# Redesigning a nanobody against Csm2

The target is the CRISPR system Cms protein Csm2 from Gammaproteobacteria. Its binding site is a mostly helical surface mixing nonpolar and charged side chains, and the binder is a 117-residue nanobody.

Target sequence: MSYQSNQNRTASINLTPIILVTPSAELYDTLAESTAKTIANPAKRGVNKASQLRGFYDELVMWEQRLRQATDIEFNQQLPLIRMINAKVAYAKGRDLVDENYFQLIRHCLNQIKDKETLRNCKLFLEAFMGFYKVYGEK

Starting nanobody: QVQLAESGGGLVQPGGSLRLSCSASGGTGGLWVMGWYRQAPGKQRELVASILMTGRPRTNYADSVKGRFTISRDNVEKRVYLEMNNLKPEDTAVYYCNAFVGMRDYWGQGTQVTVSS

Backbone model:
């Protein structure tokens, strides 16, 4: 049972077109930009600060760098630890450091990581996102 | 690896205007954003204005400068400008050019802007 209120509603990102297994031409451009715009306008003040979001991106970069030369077996052994980023973002959300939109974005992206290629694509998407966030999210 | 060259600071009376310029050179592949920050004595460095260097020119301004300052770019020359109009004493600060390249921030040496009668 849920109600939709027209008051104080922040535009939600449309996560559906963010597809990391088959990157579109728009993924690292217009999709990353529109996503950054949405995350930059949270309903609650003081959430989604660029420094907070950068930390999650940096962790993903560390995993991508560490696993570039990994075998499939080695990658699969580490995948659960990559997925732990979801728990860290949830914890940050519970502390009002990030909002539901950012949590759902990261969860959607991380859930698509299955191999080194999708890990790289996730990193590239979040890199483009952070680039646009430098403009839209810096307050 | 990225080098920023700033110019255009100086002393101006309240209500006056100045134009800052900054160019980026060196490893500018992956240049996403350029902009200006400022730091007054005893204060933390704060954003003044930034502009996207890829695609359409998206801008961001600090509330304290909206309507008075305008950032613009030359994408080909990797250059940005800050037109500062109706300057006030509280705009007195060292202004630093910033470039965001390869997910790293690069900074100029700073240029002094002093607004005093």
């Amino acid at each position: 049972m849920s109600y939709q209120s027209n008051q104080n509603r922040t535009a939600s990102i449309n996560l559906t077109p963010i597809i990391l297994v088959t990157p579109s031409a728009e993924l690292y451009d217009t999709l990353a930009e529109s996503t950054a715009k949405t995350i930059a306008n949270p309903a609650k003040r003081g959430v989604n600060k660029a420094s907070q979001l950068r930390g999650f991106y940096d962790e993903l970069v560390m995993w991508e760098q560490r696993l570039r030369q990994a075998t499939d077996i080695e990658f699969n052994q580490q995948l659960p630890l990559i997925r732990m980023i979801n728990a860290k973002v949830a914890y940050a959300k519970g502390r009002d450091l990030v909002d539901e939109n950012y949590f759902q974005l990261i969860r959607h992206c991380l859930n698509q990581i299955k191999d080194k290629e999708t890990l790289r694509n996730c990193k590239l998407f979040l890199e483009a996102f952070m680039g646009f966030y430098k403009v839209y999210g810096e307050k | 690896q990225v080098q920023l060259a700033e110019s255009g600071g100086g002393l101006v009376q309240p209500g006056g205007s100045l134009r800052l310029s900054c160019s980026a050179s060196g490893g500018t592949g992956g240049l996403w954003v350029m902009g200006w920050y400022r730091q007054a004595p005893g204060k933390q460095r704060e954003l003044v204005a930034s502009i996207l260097m890829t695609g359409r020119p998206r801008t961001n301004y600090a509330d304290s400068v909206k309507g008075r300052f305008t950032i613009s770019r030359d994408n080909v020359e990797k250059r940005v400008y800050l037109e500062m109009n109706n300057l006030k004493p509280e705009d007195t600060a060292v202004y630093y050019c910033n470039a965001f390249v390869g997910m790293r921030d690069y900074w100029g040496q700073g240029t002094q802007v002093t607004v005093s009668s």

All structures and binding changes here are computed predictions, with nothing measured in a lab. Residues are numbered sequentially along each chain, not by an antibody scheme. Each variant is made from, and compared with, the best design so far, called the parent.

## 1. W32L

Is binding lost with W32L?

Result: Yes, predicted binding declines sharply. In the parent, Trp32 of CDR1 lies against the target's Ala128, Gly131 and Phe132. The variant has no reliable docked position, perhaps because leucine cannot cover this patch as the broad indole ring does.

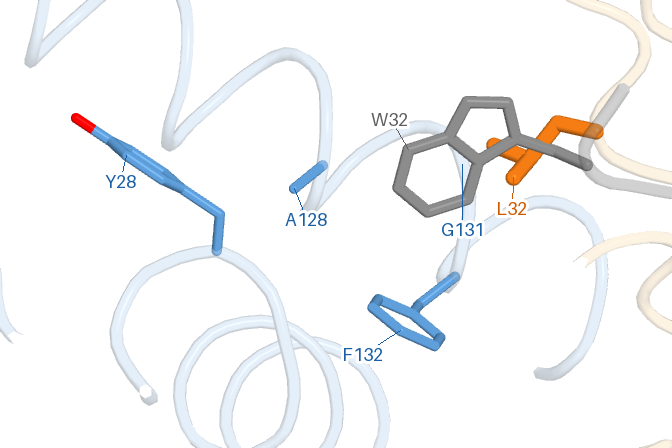
W32L beside target Ala128, Gly131 and Phe132, with the old side chain gray, the new one orange and target residues blue. Each close-up shows one of several predicted models, with close polar atoms joined by dashes; the discussion ignores those that don't recur across predictions.

## 2. L52I+F100L

Does L52I+F100L improve or worsen binding?

Result: Neither; it looks neutral in the prediction, and the parent stays. Ile52 in CDR2 still meets target Phe132 and Val135, and Leu100 in CDR3 still meets target Lys134, suggesting that similar nonpolar side chains can serve. Elsewhere, binder Asn98 gains a hydrogen bond to Lys134, while binder Met103 loses its packing against target Arg54.

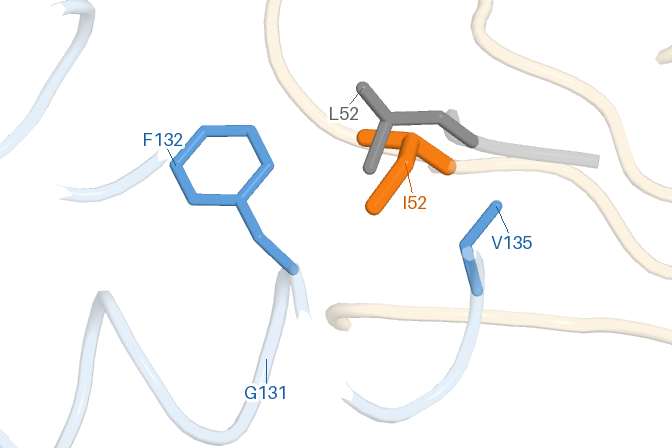
L52I with target Gly131, Phe132 and Val135.

## 3. T54L+F100W

T54L+F100W: good idea or bad idea for binding?

Result: Bad idea; modelled binding drops steeply. The parent's Thr54 has no consistent target contact, whereas its Phe100 rests on target Lys134. The variant cannot be placed with confidence. Tryptophan may be too bulky beside the lysine, but either replacement could be responsible.

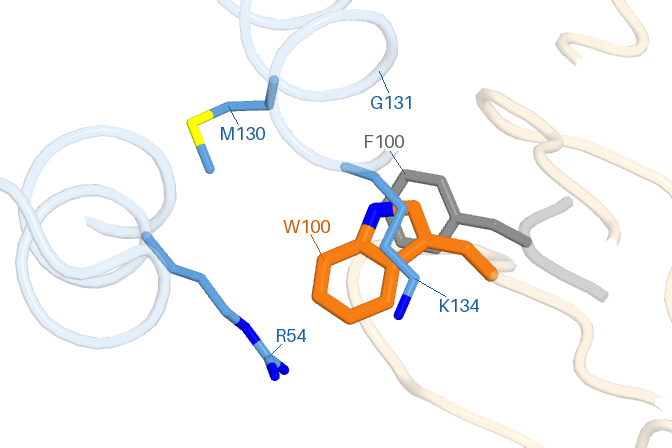
F100W with target Arg54, Met130, Gly131 and Lys134.

## 4. V33I+M103F

Is binding lost with V33I+M103F?

Result: Yes, it is predicted to be far weaker. The parent's Val33 touches target Lys134 and Val135, and its Met103 nestles among target Arg54, Tyr57, Glu127 and Met130. No convincing complex emerges for the variant. A rigid ring may fit less well than flexible methionine, though crowding by Ile33 is also possible.

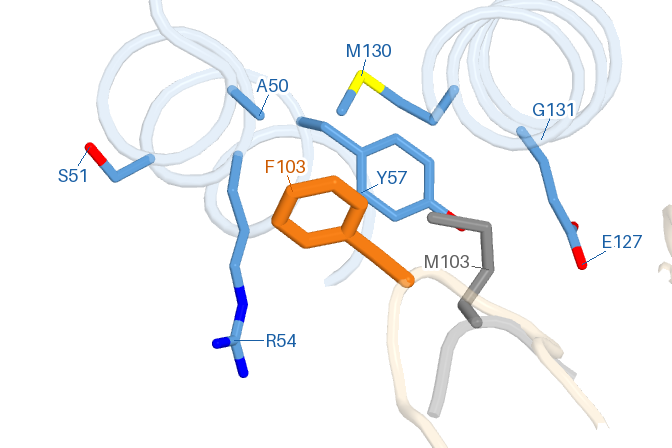
M103F with target residues including Arg54, Tyr57, Glu127 and Met130.

## 5. L52K+R58Y

Does L52K+R58Y strengthen or weaken binding?

Result: It greatly weakens predicted binding, leaving the docking uncertain. Lysine puts a charge where binder Leu52 meets nonpolar target residues. Tyrosine removes the charge of binder Arg58, which forms a salt bridge with target Glu33 and leans on Tyr136. Either could be costly.

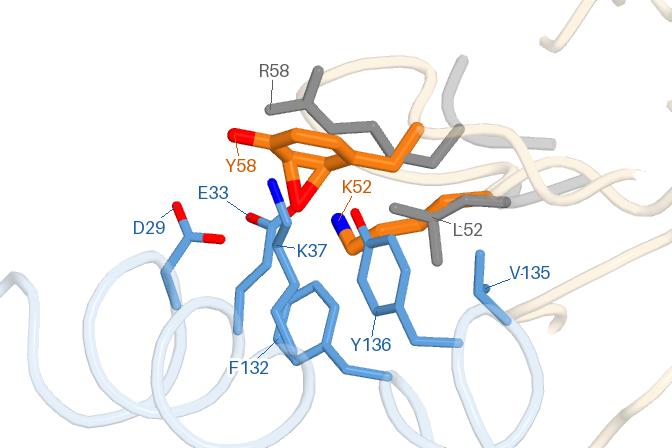
R58Y and L52K with target residues including Glu33, Phe132, Val135 and Tyr136.

## 6. G29F+T54S

Is G29F+T54S a good or a bad idea?

Result: A bad one; computed binding falls a long way, and no dependable arrangement is found. Neither Gly29 nor Thr54 of the parent keeps a steady hold on the target, so contacts do not explain this. CDR1 might need glycine's backbone freedom, but that replacement is not tested alone.

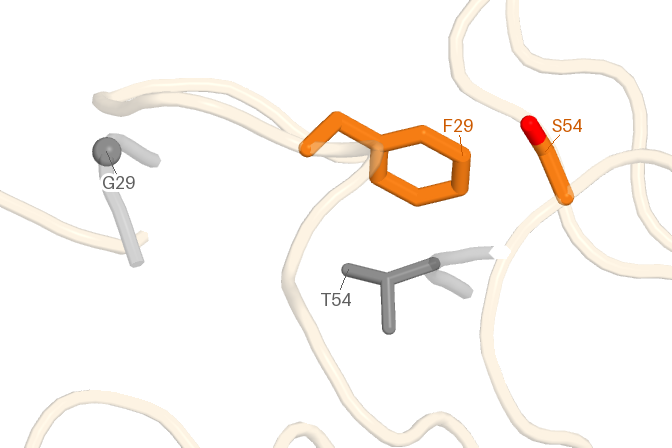
T54S and G29F overlaid on the parent's pose, with no target residue near enough to draw.

## 7. L52D

Does L52D cost the nanobody binding?

Result: Yes, the predicted loss is large. The parent's Leu52 sits against target Phe132 and Val135, while the variant has no trustworthy placement. Burying a carboxylate there probably strips away its water without offering a polar partner.

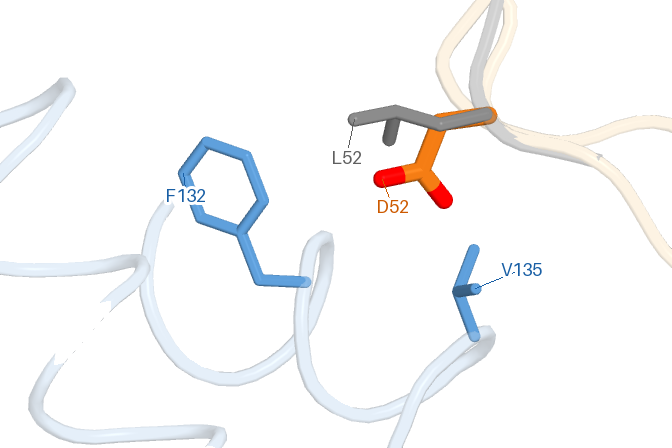
L52D overlaid on the parent's pose, beside target Phe132 and Val135.

## 8. M103S

Does M103S improve or worsen binding?

Result: It worsens predicted binding. Binder Ser103 keeps the backbone hydrogen bond to target Arg54, still touches Tyr57 and adds a hydrogen bond to it. However, methionine's packing against Arg54, Glu127 and Met130 disappears, which likely outweighs the gain. Elsewhere, binder Trp32 leaves target Ala128 and Gly131, binder Leu31 meets target Gly131 and Phe132, and binder Leu47 reaches target Lys139.

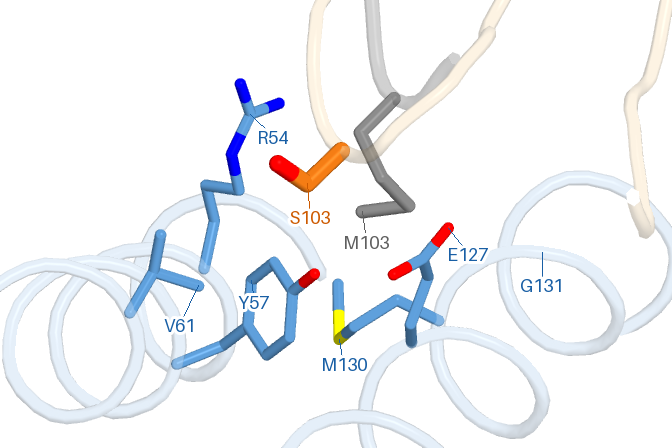
M103S with target residues including Arg54, Tyr57, Glu127 and Met130.

## 9. R58G

R58G: good idea or bad idea for binding?

Result: Good idea; predicted affinity rises, and this variant becomes the parent. Binder Gly58 gives up the salt bridge to target Glu33 and only grazes Val135 and Tyr136. Nearby in CDR2, Arg56 now forms salt bridges with target Asp29 and Glu33. Removing one arginine may let the other take a better position on this acidic patch.

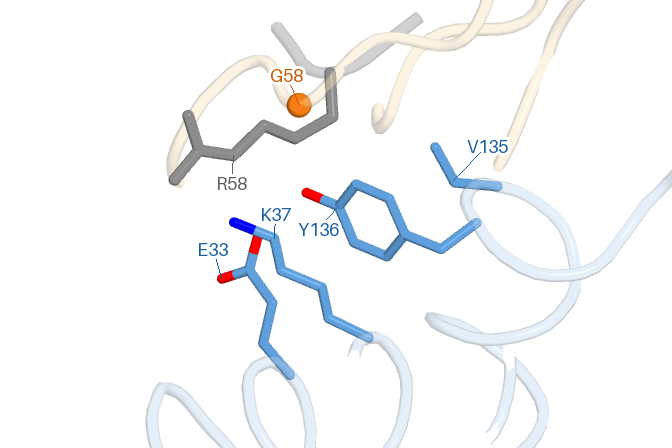
R58G with target Glu33, Lys37, Val135 and Tyr136.

## 10. L52S

Is binding lost with L52S?

Result: Yes, modelled binding declines sharply. Binder Ser52 loses leucine's contact with target Phe132 and scarcely reaches Val135, and binder Arg56 loses its salt bridge to target Asp29. Serine is uncharged, so the position seems to need nonpolar bulk as well as neutrality.

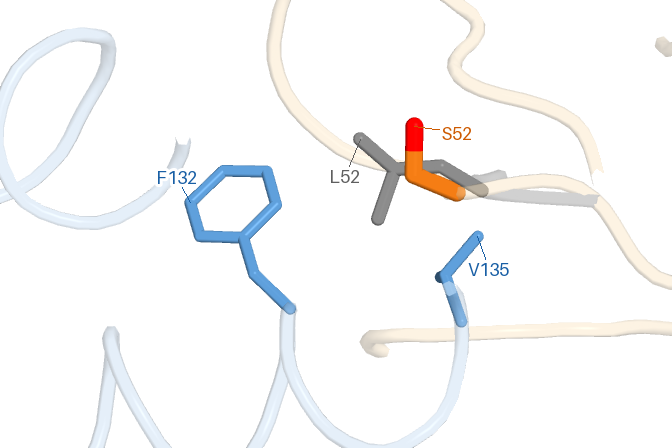
L52S with target Phe132 and Val135.

## 11. L52W

Does L52W help or harm binding?

Result: It badly harms predicted binding. Leucine's fit against target Phe132 and Val135 gives way to an uncertain complex. Tryptophan is hydrophobic but much larger, suggesting that space at binder position 52 is limited.

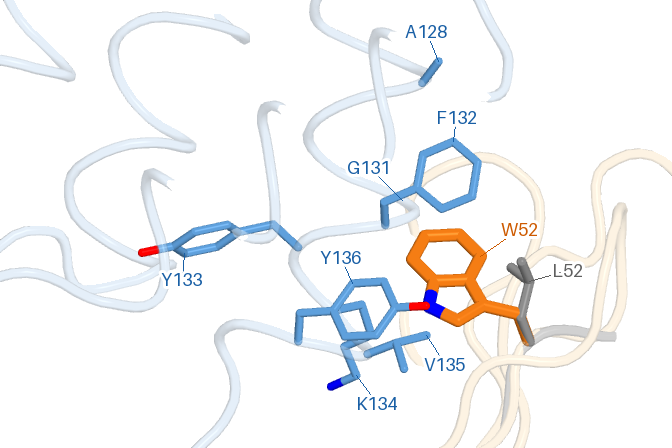
L52W overlaid on the parent's pose, with target residues including Gly131, Phe132, Val135 and Tyr136.

## 12. S50T

Is S50T a good or a bad idea?

Result: A good one; computed affinity rises, and the replacement is carried forward. In CDR2, Ser50 only brushes target Lys134 and Val135, whereas Thr50 hydrogen-bonds to the Val135 backbone. The added methyl group may hold the hydroxyl in a useful orientation. Binder Leu47 also gains contact with target Lys139.

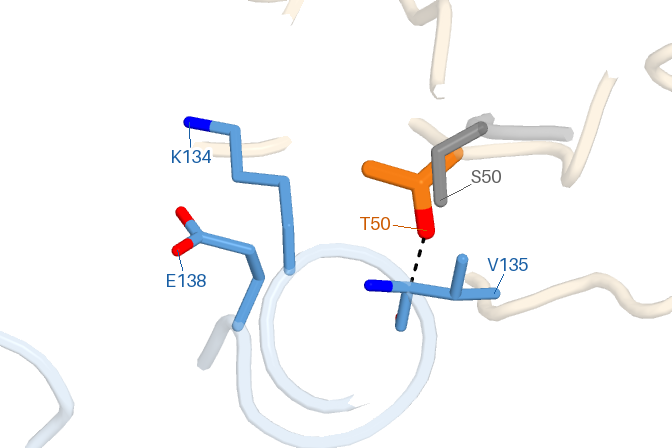
S50T with target Lys134, Val135 and Glu138.

## 13. M103L

Is binding lost with M103L?

Result: No, it is predicted to be about the same, and the parent keeps methionine. Binder Leu103 stops packing against target Arg54 but retains the backbone hydrogen bond to it, along with contacts to Tyr57, Glu127 and Met130. A nonpolar chain of similar size appears sufficient.

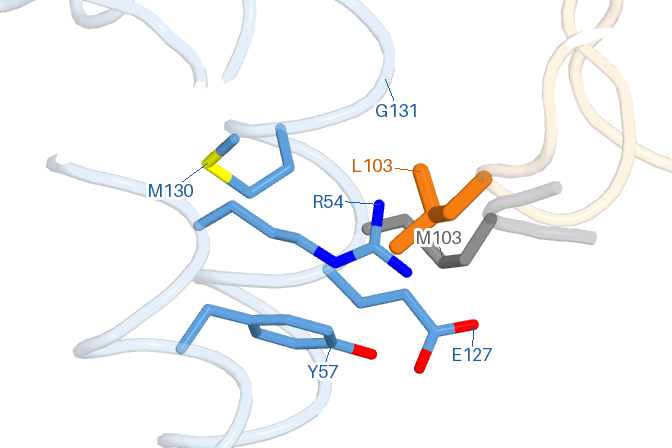
M103L with target Arg54, Tyr57, Glu127, Met130 and Gly131.

## 14. L31M+T59I

Does L31M+T59I improve or worsen binding?

Result: It improves predicted binding, and both replacements join the parent. Binder Met31 covers target Gly131 and Phe132 as leucine does, and binder Ile59, like threonine, only skims target Val135 and Tyr136. These unchanged contacts do not explain the gain, and neither replacement can be credited alone.

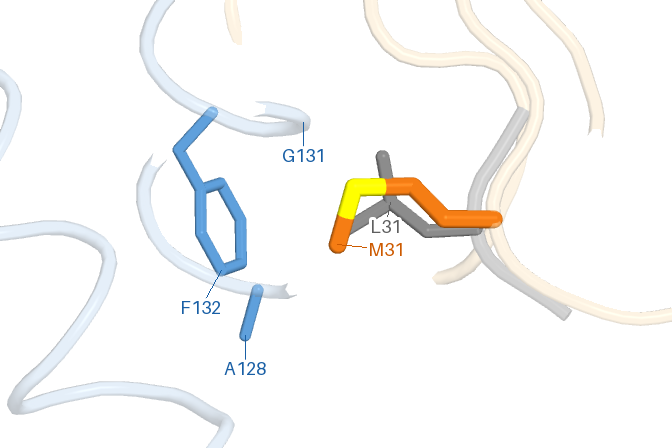
L31M with target Ala128, Gly131 and Phe132.

## 15. M103Y

M103Y: good idea or bad idea for binding?

Result: Bad idea; expected binding drops steeply. Binder Tyr103 still touches target Arg54, Tyr57 and Met130, but loses the Glu127 contact and the backbone hydrogen bond to Arg54. The stiff ring may displace the CDR3 backbone, consistent with the earlier variant containing Phe103.

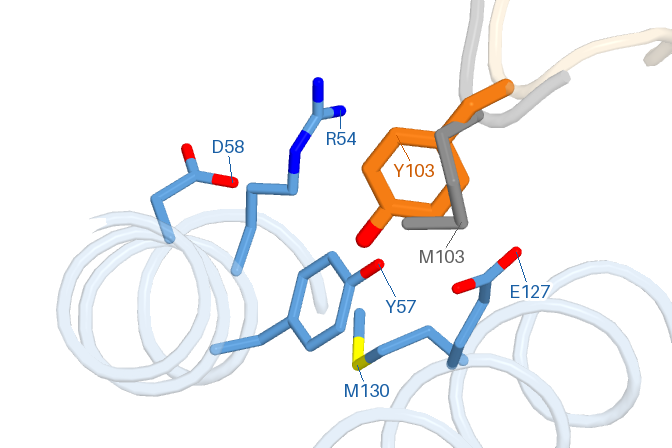
M103Y with target Arg54, Tyr57, Asp58, Glu127 and Met130.

## 16. M31V

Does M31V cost the nanobody binding?

Result: Yes, a great deal in the prediction. Binder Val31 still meets target Gly131 and Phe132, but framework residues Tyr37 and Leu47 lose touch with target Glu138, including Tyr37's hydrogen bond. The shorter, branched side chain may change how the whole nanobody sits.

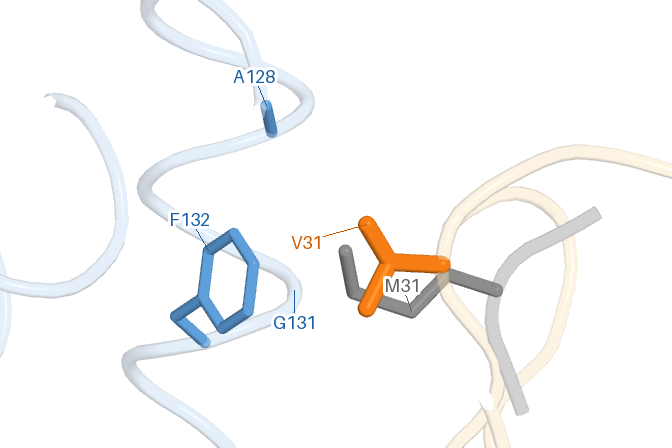
M31V with target Ala128, Gly131 and Phe132.

## 17. G58F

Does G58F strengthen or weaken binding?

Result: It greatly weakens modelled binding. Where glycine hardly meets the target, binder Phe58 presses against target Glu33, Phe132 and Tyr136. Yet binder Arg56 loses its salt bridge to Glu33, and binder Met103 loses contact with target Glu127. The ring probably takes up space that Arg56 needs.

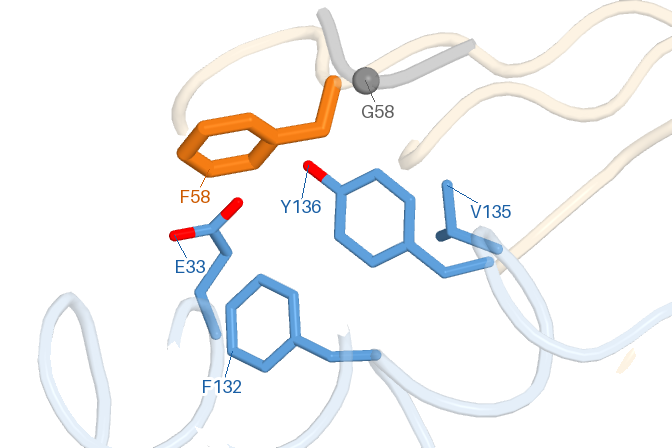
G58F with target Glu33, Phe132, Val135 and Tyr136.

## What does this target want from a binder?

The best design carries L31M+S50T+R58G+T59I. It is predicted to bind far better than the start, with a confidently modelled interface.

Final nanobody: QVQLAESGGGLVQPGGSLRLSCSASGGTGGMWVMGWYRQAPGKQRELVATILMTGRPGINYADSVKGRFTISRDNVEKRVYLEMNNLKPEDTAVYYCNAFVGMRDYWGQGTQVTVSS

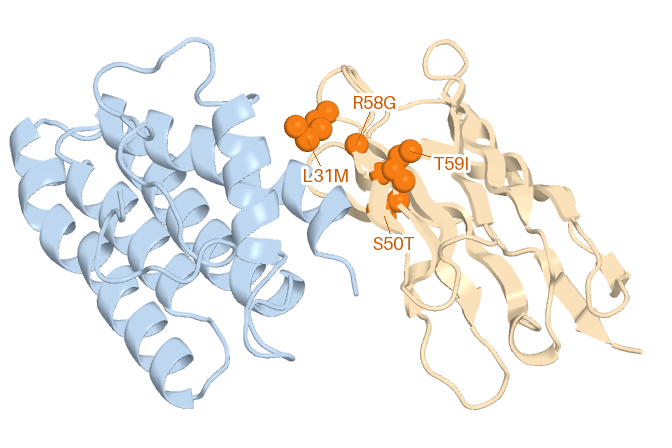
The final complex, with the target pale blue, the binder pale orange and side chains that differ from the start as orange spheres.

The predictions favor nonpolar cover over the target helix bearing Gly131, Phe132, Lys134 and Val135, supplied by binder Met31, Val33, Leu52 and Phe100. At binder position 103 they favor methionine or leucine, lying against target Tyr57, Glu127 and Met130 with a backbone hydrogen bond to Arg54.

Polar partners surround this core. Binder Thr50 and Asn60 hydrogen-bond to the backbone of target Val135, and binder Tyr37 to target Lys134 and Glu138. Binder Asp105 pairs with Lys134, while binder Arg56 pairs with target Asp29 and Glu33, apparently helped by glycine at position 58.

On the binder, the predictions argue against charged, small polar or very large residues at 52, serine or aromatic rings at 103, bulk at 58 and valine at 31. They also favor keeping Trp32 over leucine, although it is not among the final design's main contacts.